Student: The target is a DUF3343 domain-containing protein from Atopobiaceae: MGLATYVATFFSHFGAIKTRGLLREAGIDATLMPVPRALSSSCGTCLRYQARSAAPLGQDQMGEVEQIAEERDGAYAIVWGAEE

The starting binder is an antibody Fv: VH: QVQLVESGGGVVRPGRSLRLSCAASGFTSDFYVENWVRQAPGKGLEWVAYINDDGDKIYYRDSVKGRFTISRDDSKNTLYLQMNSLRTEDTAVYYCARSSLVTDSVTGRLVIQKVWGLGTTVTVSS VL: DIVMTQSPLSLSVTPGEPASISCRSSQSVTDEYGVSWLDWYLQKPGHSPQLLIYLVSNRASGVPDRFSGSGSGTEYTLKISRVEAEDVGVYYCMQGYEFPRTFGQGTKLEIK

Folding the sequences together gives this model.
């Protein structure tokens, strides 16, 4: 399975920074960036990363991560969202 | 429960080779990195080598560069350290260690899990 | 390489009393986002090392809340609010900021 590009949005800027640290500890370099216009988000900061799946951030049951989109050719498809 | 067990240590003369293995069981995380860390008798911890999830980022401490090779075989859930041209200063207990991102079952939050093996002893002496 | 220097190298503590261990790095281990890449490990006698604290102040799973970490830049501290007999062993700090990863020399904690 090859690498795909994901964009994760967060409920807060602090959540994005914390999650970037966790990803790096697991060997995934993620970029903090402004949320693209095509995605709506609770805060204006997201993480863009490449991985074999969305699964580690999609396991965040206590809610730093708001949603995860897969990026293909500049478009976004939601593949995970936090439950309310 | 993740467990790591090293094997392949032994007593060898300088200039010889050994291949260390680190077998993992119970692992369920998709994302992890692996390290070898060693500890000479009566001394502290010394990082040796790192390999990331994809195997495309590999780093070594300078004193082993060109002599040691870290690799992973995901089909066997096994980490390897090939040690060539062994020197007396390579004498140590060798630990494998895995760092991964998991969900804490109590809090539901993402946390770092670090698991260390039991260690395997390498003795290089004439 | 980033040199990690621990102080003291040995502690003898009466049970129930606090303990404090310092770790100084030869250069900053804090990144551009303010995250400090500093972990603490304990190696109990006869055992493999175990993670206590990651990223300065986050306790690993199962670590009692009497352990706490703090610091920034080049200076970091591990505190044990009340030392218990099971806390005996050698404590190491480690920087994860750059390669090679480097450990402090270790601090041996003993019960007085």
């Amino acid at each position: 399975m090859g690498l795909a590009t994901y964009v994760a949005t967060f409920f807060s800027h602090f959540g994005a920074i914390k999650t970037r640290g966790l990803l790096r500890e697991a060997g995934i370099d993620a970029t903090l960036m402004p949320v693209p216009r095509a995605l709506s988000s609770s805060c204006g900061t997201c993480l863009r990363y490449q991985a074999r799946s969305a699964a580690p951030l999609g396991q965040d049951q206590m809610g730093e991560v708001e949603q995860i989109a897969e990026e293909r050719d500049g478009a976004y498809a939601i593949v995970w969202g936090a439950e309310e | 429960q993740v467990q790591l067990v090293e094997s392949g240590g032994g007593v060898v003369r300088p200039g010889r080779s050994l291949r260390l293995s680190c077998a993992a069981s119970g692992f369920t995380s998709d994302f992890y990195v692996e390290n070898w860390v060693r500890q000479a008798p009566g001394k502290g911890l010394e990082w040796v080598a790192y390999i990331n999830d994809d195997g495309d980022k590999i780093y070594y401490r300078d004193s082993v560069k060109g002599r040691f090779t870290i690799s992973r075989d995901d089909s066997k859930n096994t980490l390897y350290l090939q040690m060539n041209s062994l020197r007396t200063e390579d004498t140590a207990v060798y630990y494998c260690a895995r760092s991964s991102l998991v969900t804490d079952s109590v809090t539901g939050r993402l946390v770092i899990q670090k698991v260390w093996g039991l260690g395997t002893t390498v003795t290089v002496s004439s | 390489d980033i040199v990690m220097t621990q102080s003291p190298l040995s502690l003898s503590v009466t049970p129930g009393e606090p303990a404090s261990i310092s770790c100084r790095s030869s250069q900053s281990v804090t990144d551009e986002y303010g995250v400090s890449w500093l972990d603490w490990y304990l190696q109990k006698p006869g055992h493999s090392p175990q993670l206590l604290i990651y990223l300065v102040s986050n306790r690993a799973s199962g670590v009692p809340d009497r352990f706490s970490g703090s610091g920034s830049g080049t200076e970091y501290t591990l505190k044990i609010s009340r030392v218990e007999a099971e806390d005996v062993g050698v404590y190491y700090c480690m920087q994860g900021y750059e390669f090679p990863r480097t450990f402090g020399q270790g601090t041996k904690l003993e019960i007085k």

How does it sit on the target?

Tutor: All structures and binding outcomes here are computed predictions, not measurements. H: and L: mark the binder's heavy and light chains, each numbered sequentially, and target residues have no prefix.

In CDR-H3, H:L101 and H:I112 rest against L22 on a target helix, while H:L110 lies along L57, Q59 and D60. H:F31 in CDR-H1 touches I28 and P56, and L:W37 in CDR-L1 covers G21, R24 and E25. Salt bridges join H:D53 to R52, H:K57 to D29 and L:D31 to R20. This design is our current lead.

Student: What happens in the first round, with H:G108->K and L:D31->K?

Tutor: Computed binding goes down sharply, so the current lead stays. H:G108 makes backbone hydrogen bonds with Q61 and M62, and lysine may suit that loop's shape less well than glycine. L:K31 would also bring positive charge toward R20. The variant cannot be placed reliably on the target, so both explanations are inferences.

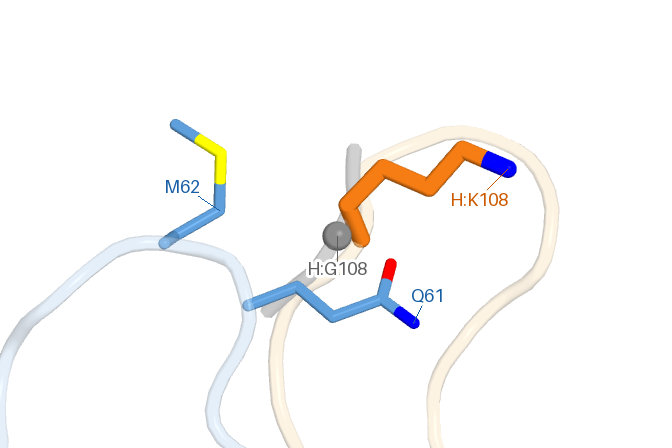
H:G108->K near Q61 and M62, with the old side chain gray, the new one orange and target residues blue. Each close-up shows one of several predicted models, with close polar atoms joined by dashes; only those that persist from model to model count as bonds in the text.

Student: What about H:D53->S and H:D54->N in CDR-H2?

Tutor: The pair is predicted to bind better and becomes the current lead. H:S53 gives up the salt bridge but touches I28 and hydrogen bonds to the A26 backbone. H:N54 keeps the L3 contact and bonds to the Q50 backbone. Both bond to R52 through their own backbones, and H:F31 gains L23, Y49 and A55. Neutral residues may let these loops settle closer.

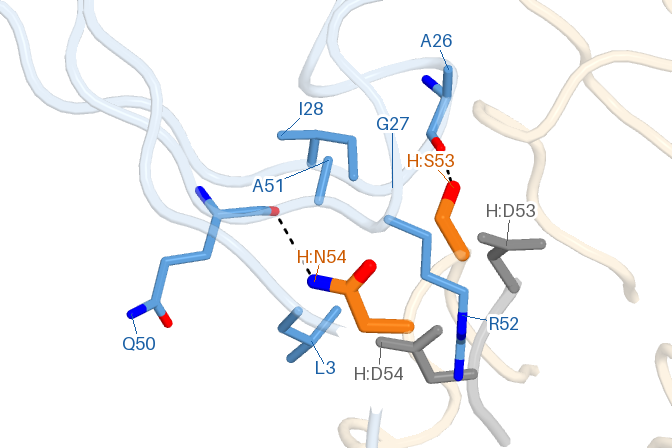
H:D53->S and H:D54->N among L3, A26, I28, Q50 and R52.

Student: How do H:L101->Y and L:D31->Y fare?

Tutor: Predicted binding is greatly reduced, and neither is kept. In the current lead, H:L101 fits against L22 and P56, while L:D31 pairs with both R20 and R24. Tyrosine may crowd the first site and removes the charge at the second, but there is no trustworthy structure to show which matters.

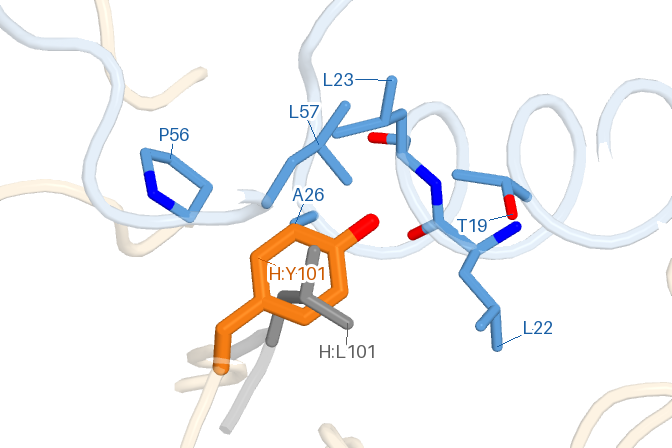
H:L101->Y beside L22, L23 and P56.

Student: And H:T103->H alone, in CDR-H3?

Tutor: Predicted binding is essentially unchanged, so threonine stays. It lies against Q59 and hydrogen bonds to that residue's backbone, whereas histidine only grazes Q59. The bond appears to be dispensable.

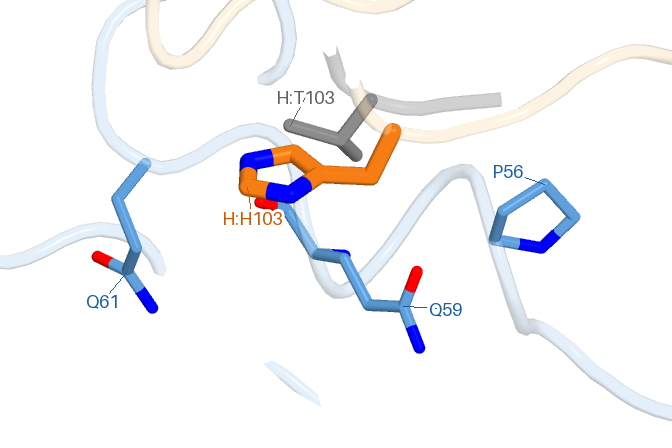
H:T103->H with P56, Q59 and Q61.

Student: What does L:Y97->D do in CDR-L3?

Tutor: It is predicted to be harmless, though it is not adopted. Either residue bonds to R24 through its own backbone, which may explain why such different side chains are tolerated. The added negative charge forms no salt bridge.

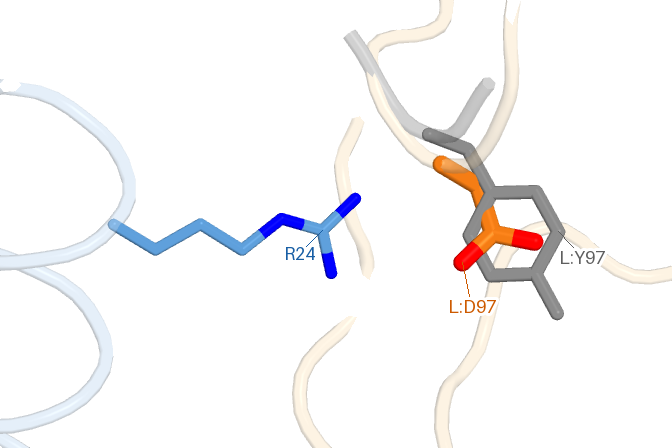
L:Y97->D next to R24.

Student: Suppose H:Y32->F comes with H:N54->G?

Tutor: Computed binding holds about level, and the current lead stands. H:F32 preserves the backbone bond with A26, which needs no tyrosine hydroxyl. H:G54 loses the contacts with L3, Q50 and R52, suggesting that asparagine is not essential to the earlier CDR-H2 gain.

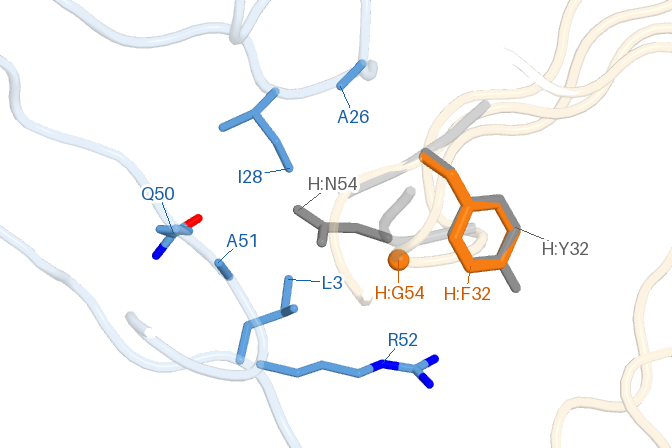
H:Y32->F and H:N54->G with L3, A26, Q50 and R52.

Student: What comes of H:F31->I with H:L110->D?

Tutor: This variant is predicted to bind worse and is set aside. H:F31 spreads across L23, I28, Y49, A51, A55 and P56, while isoleucine reaches only I28 and P56. H:D110 exchanges leucine's packing on P56, L57 and D60 for a negative charge near D60. Lost packing and repulsion could both contribute.

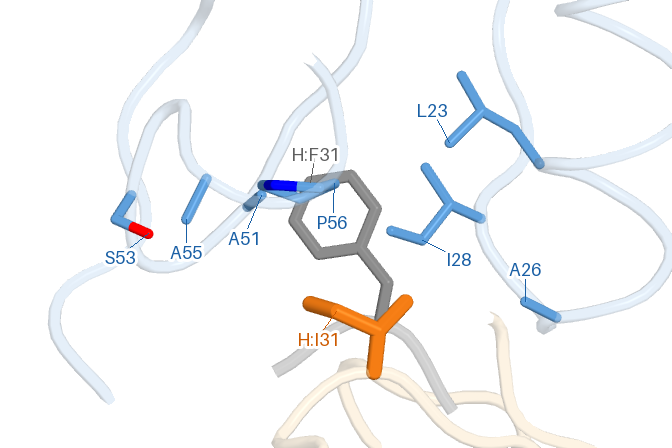
H:F31->I against L23, I28, A51, A55 and P56.

Student: How about H:Y32->N and H:Y50->L?

Tutor: Predicted binding hardly moves, and neither is carried forward. The backbone bond from H:32 to A26 survives another side chain. H:Y50 only brushes G27, so little is lost when leucine makes no lasting contact. H:S99 and H:K114 also lose their links to E25, at no evident cost.

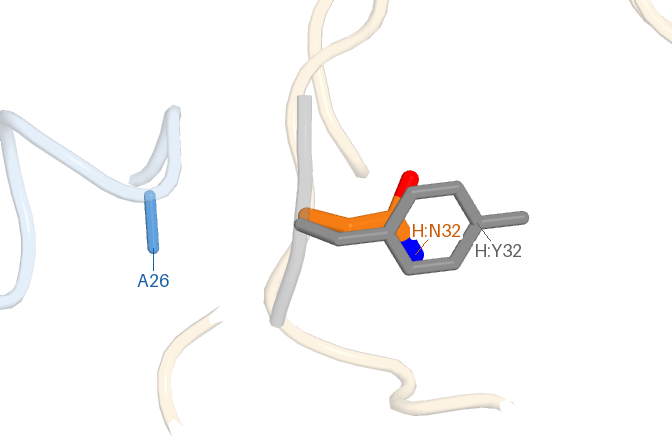
H:Y32->N beside A26.

Student: What is the effect of H:S99->T in CDR-H3?

Tutor: Computed binding goes up, making this the current lead. Serine hydrogen bonds to the E25 backbone, yet threonine only skims E25 and A26, so the contacts do not explain the gain. Its branched side chain might steady the base of the loop.

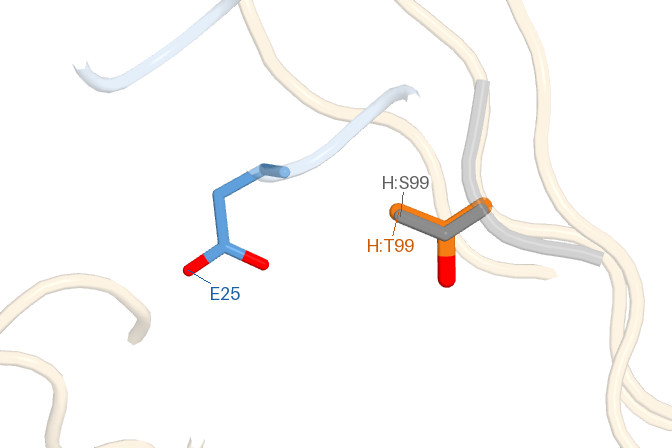
H:S99->T near E25.

Student: And H:S29->Y together with H:I112->F?

Tutor: They are predicted to be very harmful and are dropped. H:29 stays peripheral, shifting from a faint contact with P56 to one with Q59. H:F112 meets L22 and E25 as isoleucine does, but H:Y32 loses its bond with A26 and L:L55 leaves E25. The larger ring may push the binder off the helix, although this round does not isolate it.

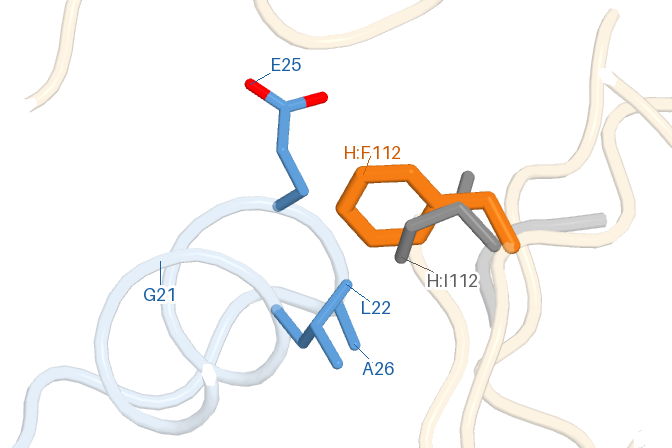
H:I112->F with G21, L22, E25 and A26.

Student: What about H:L101->W and L:Y54->P?

Tutor: The variant is predicted to bind far worse, leaving the current lead in place. H:L101 nestles among L22, L23 and P56, where tryptophan may be too large. L:Y54 scarcely reaches L22, but proline could distort the framework there. No dependable bound structure emerges to separate these possibilities.

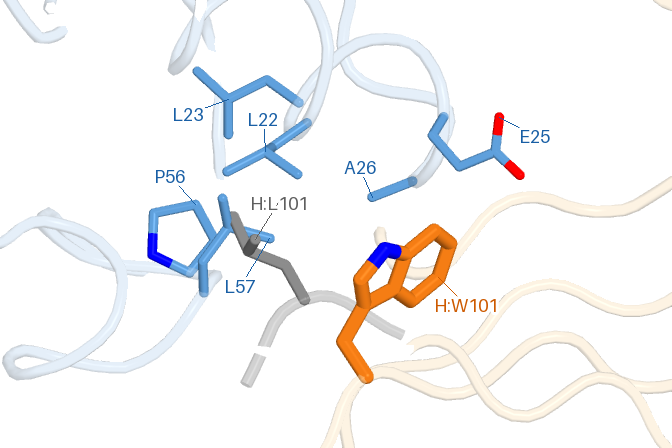
H:L101->W among L22, L23, P56 and L57.

Student: How does H:V33->A do alongside L:W37->N?

Tutor: Predicted binding is improved, and both join the current lead. H:V33 rests on A26 and G27, whereas alanine makes a backbone bond with A26, and H:S53 gains one with G27. L:N37 replaces tryptophan's broad cover of the helix with a hydrogen bond to R24, although L:Y97 loses its own. Smaller side chains may allow a closer approach, but neither substitution can be credited alone.

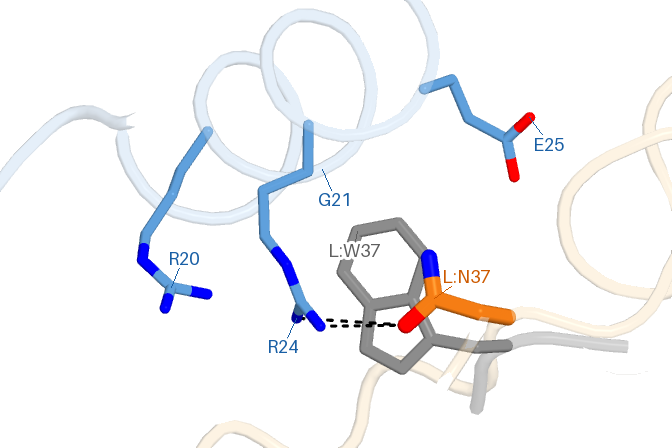
L:W37->N facing R20, G21, R24 and E25.

Student: What follows from H:N54->F and L:D31->Q?

Tutor: Computed binding goes down, so they are not retained. H:F54 lies against L3, A51 and R52 without asparagine's hydrogen bonds. L:Q31 loses the salt bridges to R20 and R24, keeping just a faint touch on R24. Since glycine appears tolerated at H:54, the lost charge is a plausible cause, though phenylalanine's bulk may also matter.

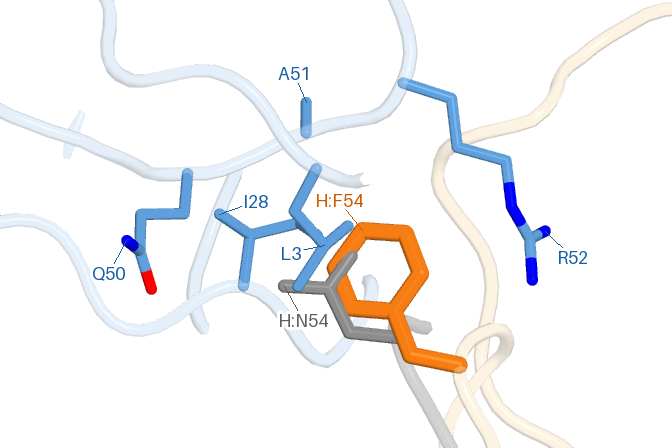
H:N54->F near L3, Q50, A51 and R52.

Student: And a round with H:S29->L and H:S100->D?

Tutor: That combination is predicted to be harmful, and both serines stay. They make only marginal contact, with P56 and A26 respectively, and their replacements hold no stable contact. However, H:F31 loses L23, I28 and Y49, so the cost may come indirectly from shifted loops.

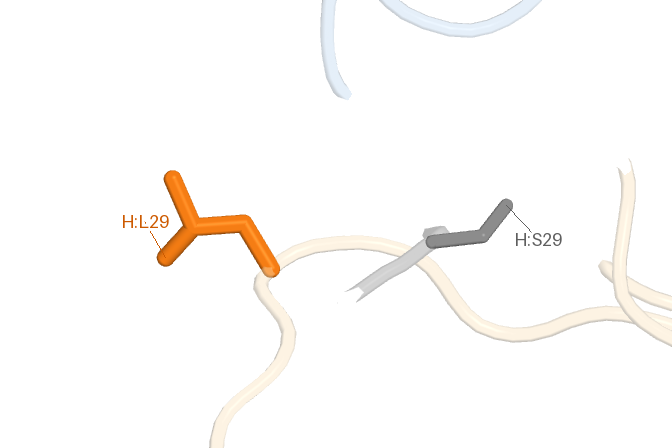
H:S29->L with the old binder laid onto the new pose, and no target residue close enough to draw.

Student: What does H:S29->T do by itself?

Tutor: Predicted binding is about the same, so the current lead holds. Both side chains lightly brush P56, as expected for similar residues at the rim. H:D30 loses a hydrogen bond to S53 without apparent penalty.

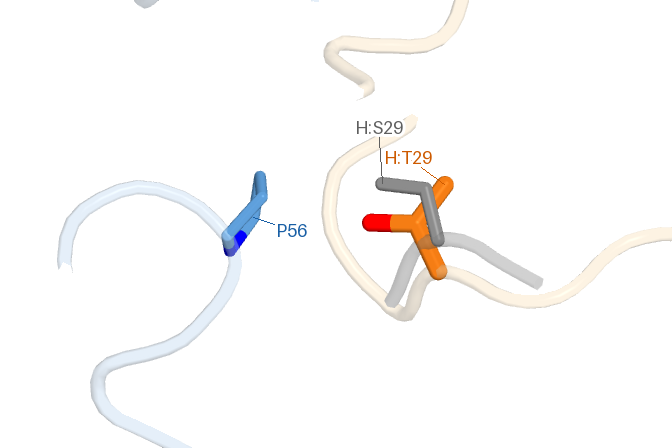
H:S29->T beside P56.

Student: How do H:S53->W and H:L101->M compare?

Tutor: Predicted binding is reduced, and the pair is discarded. H:W53 reaches L3, A51 and R52 but gives up serine's backbone bond with G27. H:M101 keeps leucine's partners and adds L57, while H:F31 loses L23 and Y49. The new packing may come at the expense of the close fit around G27.

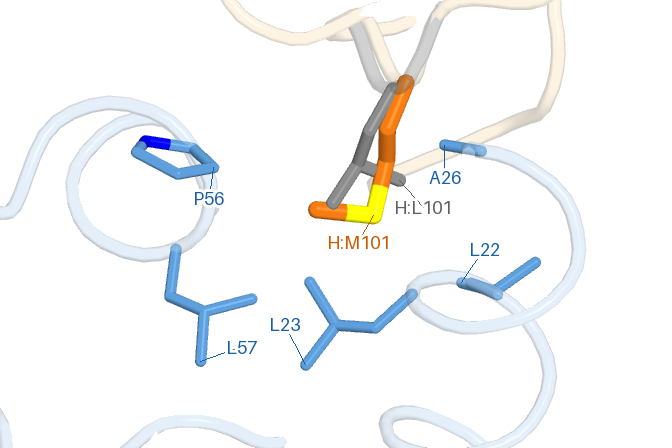
H:L101->M with L22, L23, P56 and L57.

Student: What about H:F31->I with H:T103->V?

Tutor: Together they are predicted to be harmless, but they are not adopted. H:I31 keeps only L23 and P56 from phenylalanine's broad patch. H:V103 still touches Q59 but lacks the hydroxyl to bond with it. This suggests that H:L110->D drives the earlier loss involving H:F31->I, though the surrounding designs differ.

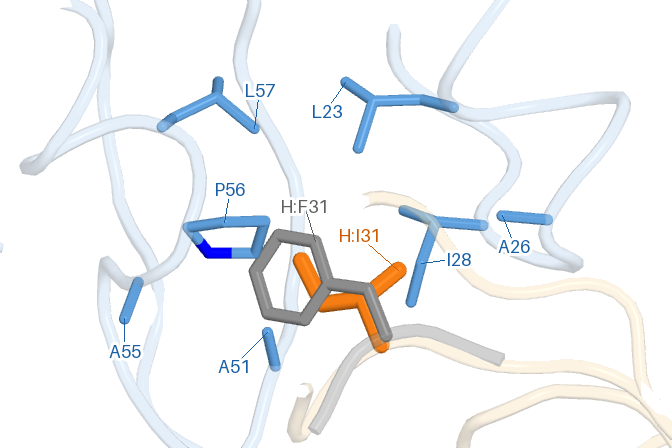
H:F31->I near L23, I28, A55 and P56.

Student: Which design comes out best overall?

Tutor: The one carrying H:V33->A, H:D53->S, H:D54->N, H:S99->T and L:W37->N. It is predicted to bind far better than the start, with a confidently modelled interface.

Its sequence is: VH: QVQLVESGGGVVRPGRSLRLSCAASGFTSDFYAENWVRQAPGKGLEWVAYINSNGDKIYYRDSVKGRFTISRDDSKNTLYLQMNSLRTEDTAVYYCARTSLVTDSVTGRLVIQKVWGLGTTVTVSS VL: DIVMTQSPLSLSVTPGEPASISCRSSQSVTDEYGVSNLDWYLQKPGHSPQLLIYLVSNRASGVPDRFSGSGSGTEYTLKISRVEAEDVGVYYCMQGYEFPRTFGQGTKLEIK

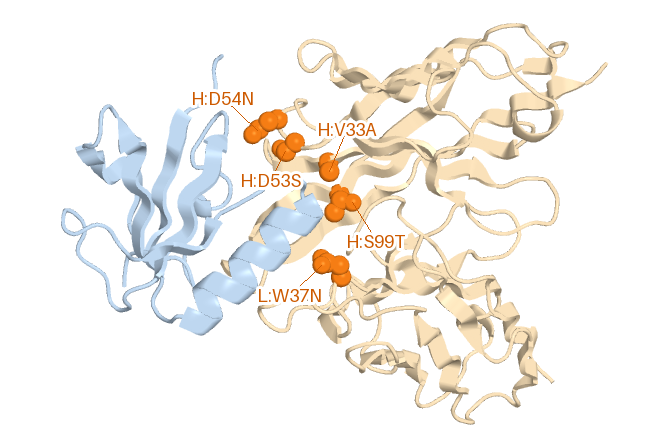
The whole final complex, with the target pale blue, the binder pale orange and side chains that differ from the start as orange spheres.

Student: So what does this target want from a binder?

Tutor: The predictions favor a close backbone fit around A26 and G27, with small, neutral residues at H:33 and H:53. They favor medium aliphatic side chains at H:101, H:110 and H:112, covering the surface around L22, L23, P56 and L57. Opposite R20 and R24, they favor aspartate at L:31 and a small hydrogen-bonding partner at L:37. These preferences are inferred from paired substitutions, and only threonine at H:99 shows a predicted gain on its own.

H:F31 covers a broad hydrophobic patch, though isoleucine can be tolerated there, and H:32, H:103 and L:97 accept varied side chains. The predictions argue against bulky aromatics at H:53, H:101 and H:112, against an acid at H:110 facing D60, and against giving up the negative charge at L:31.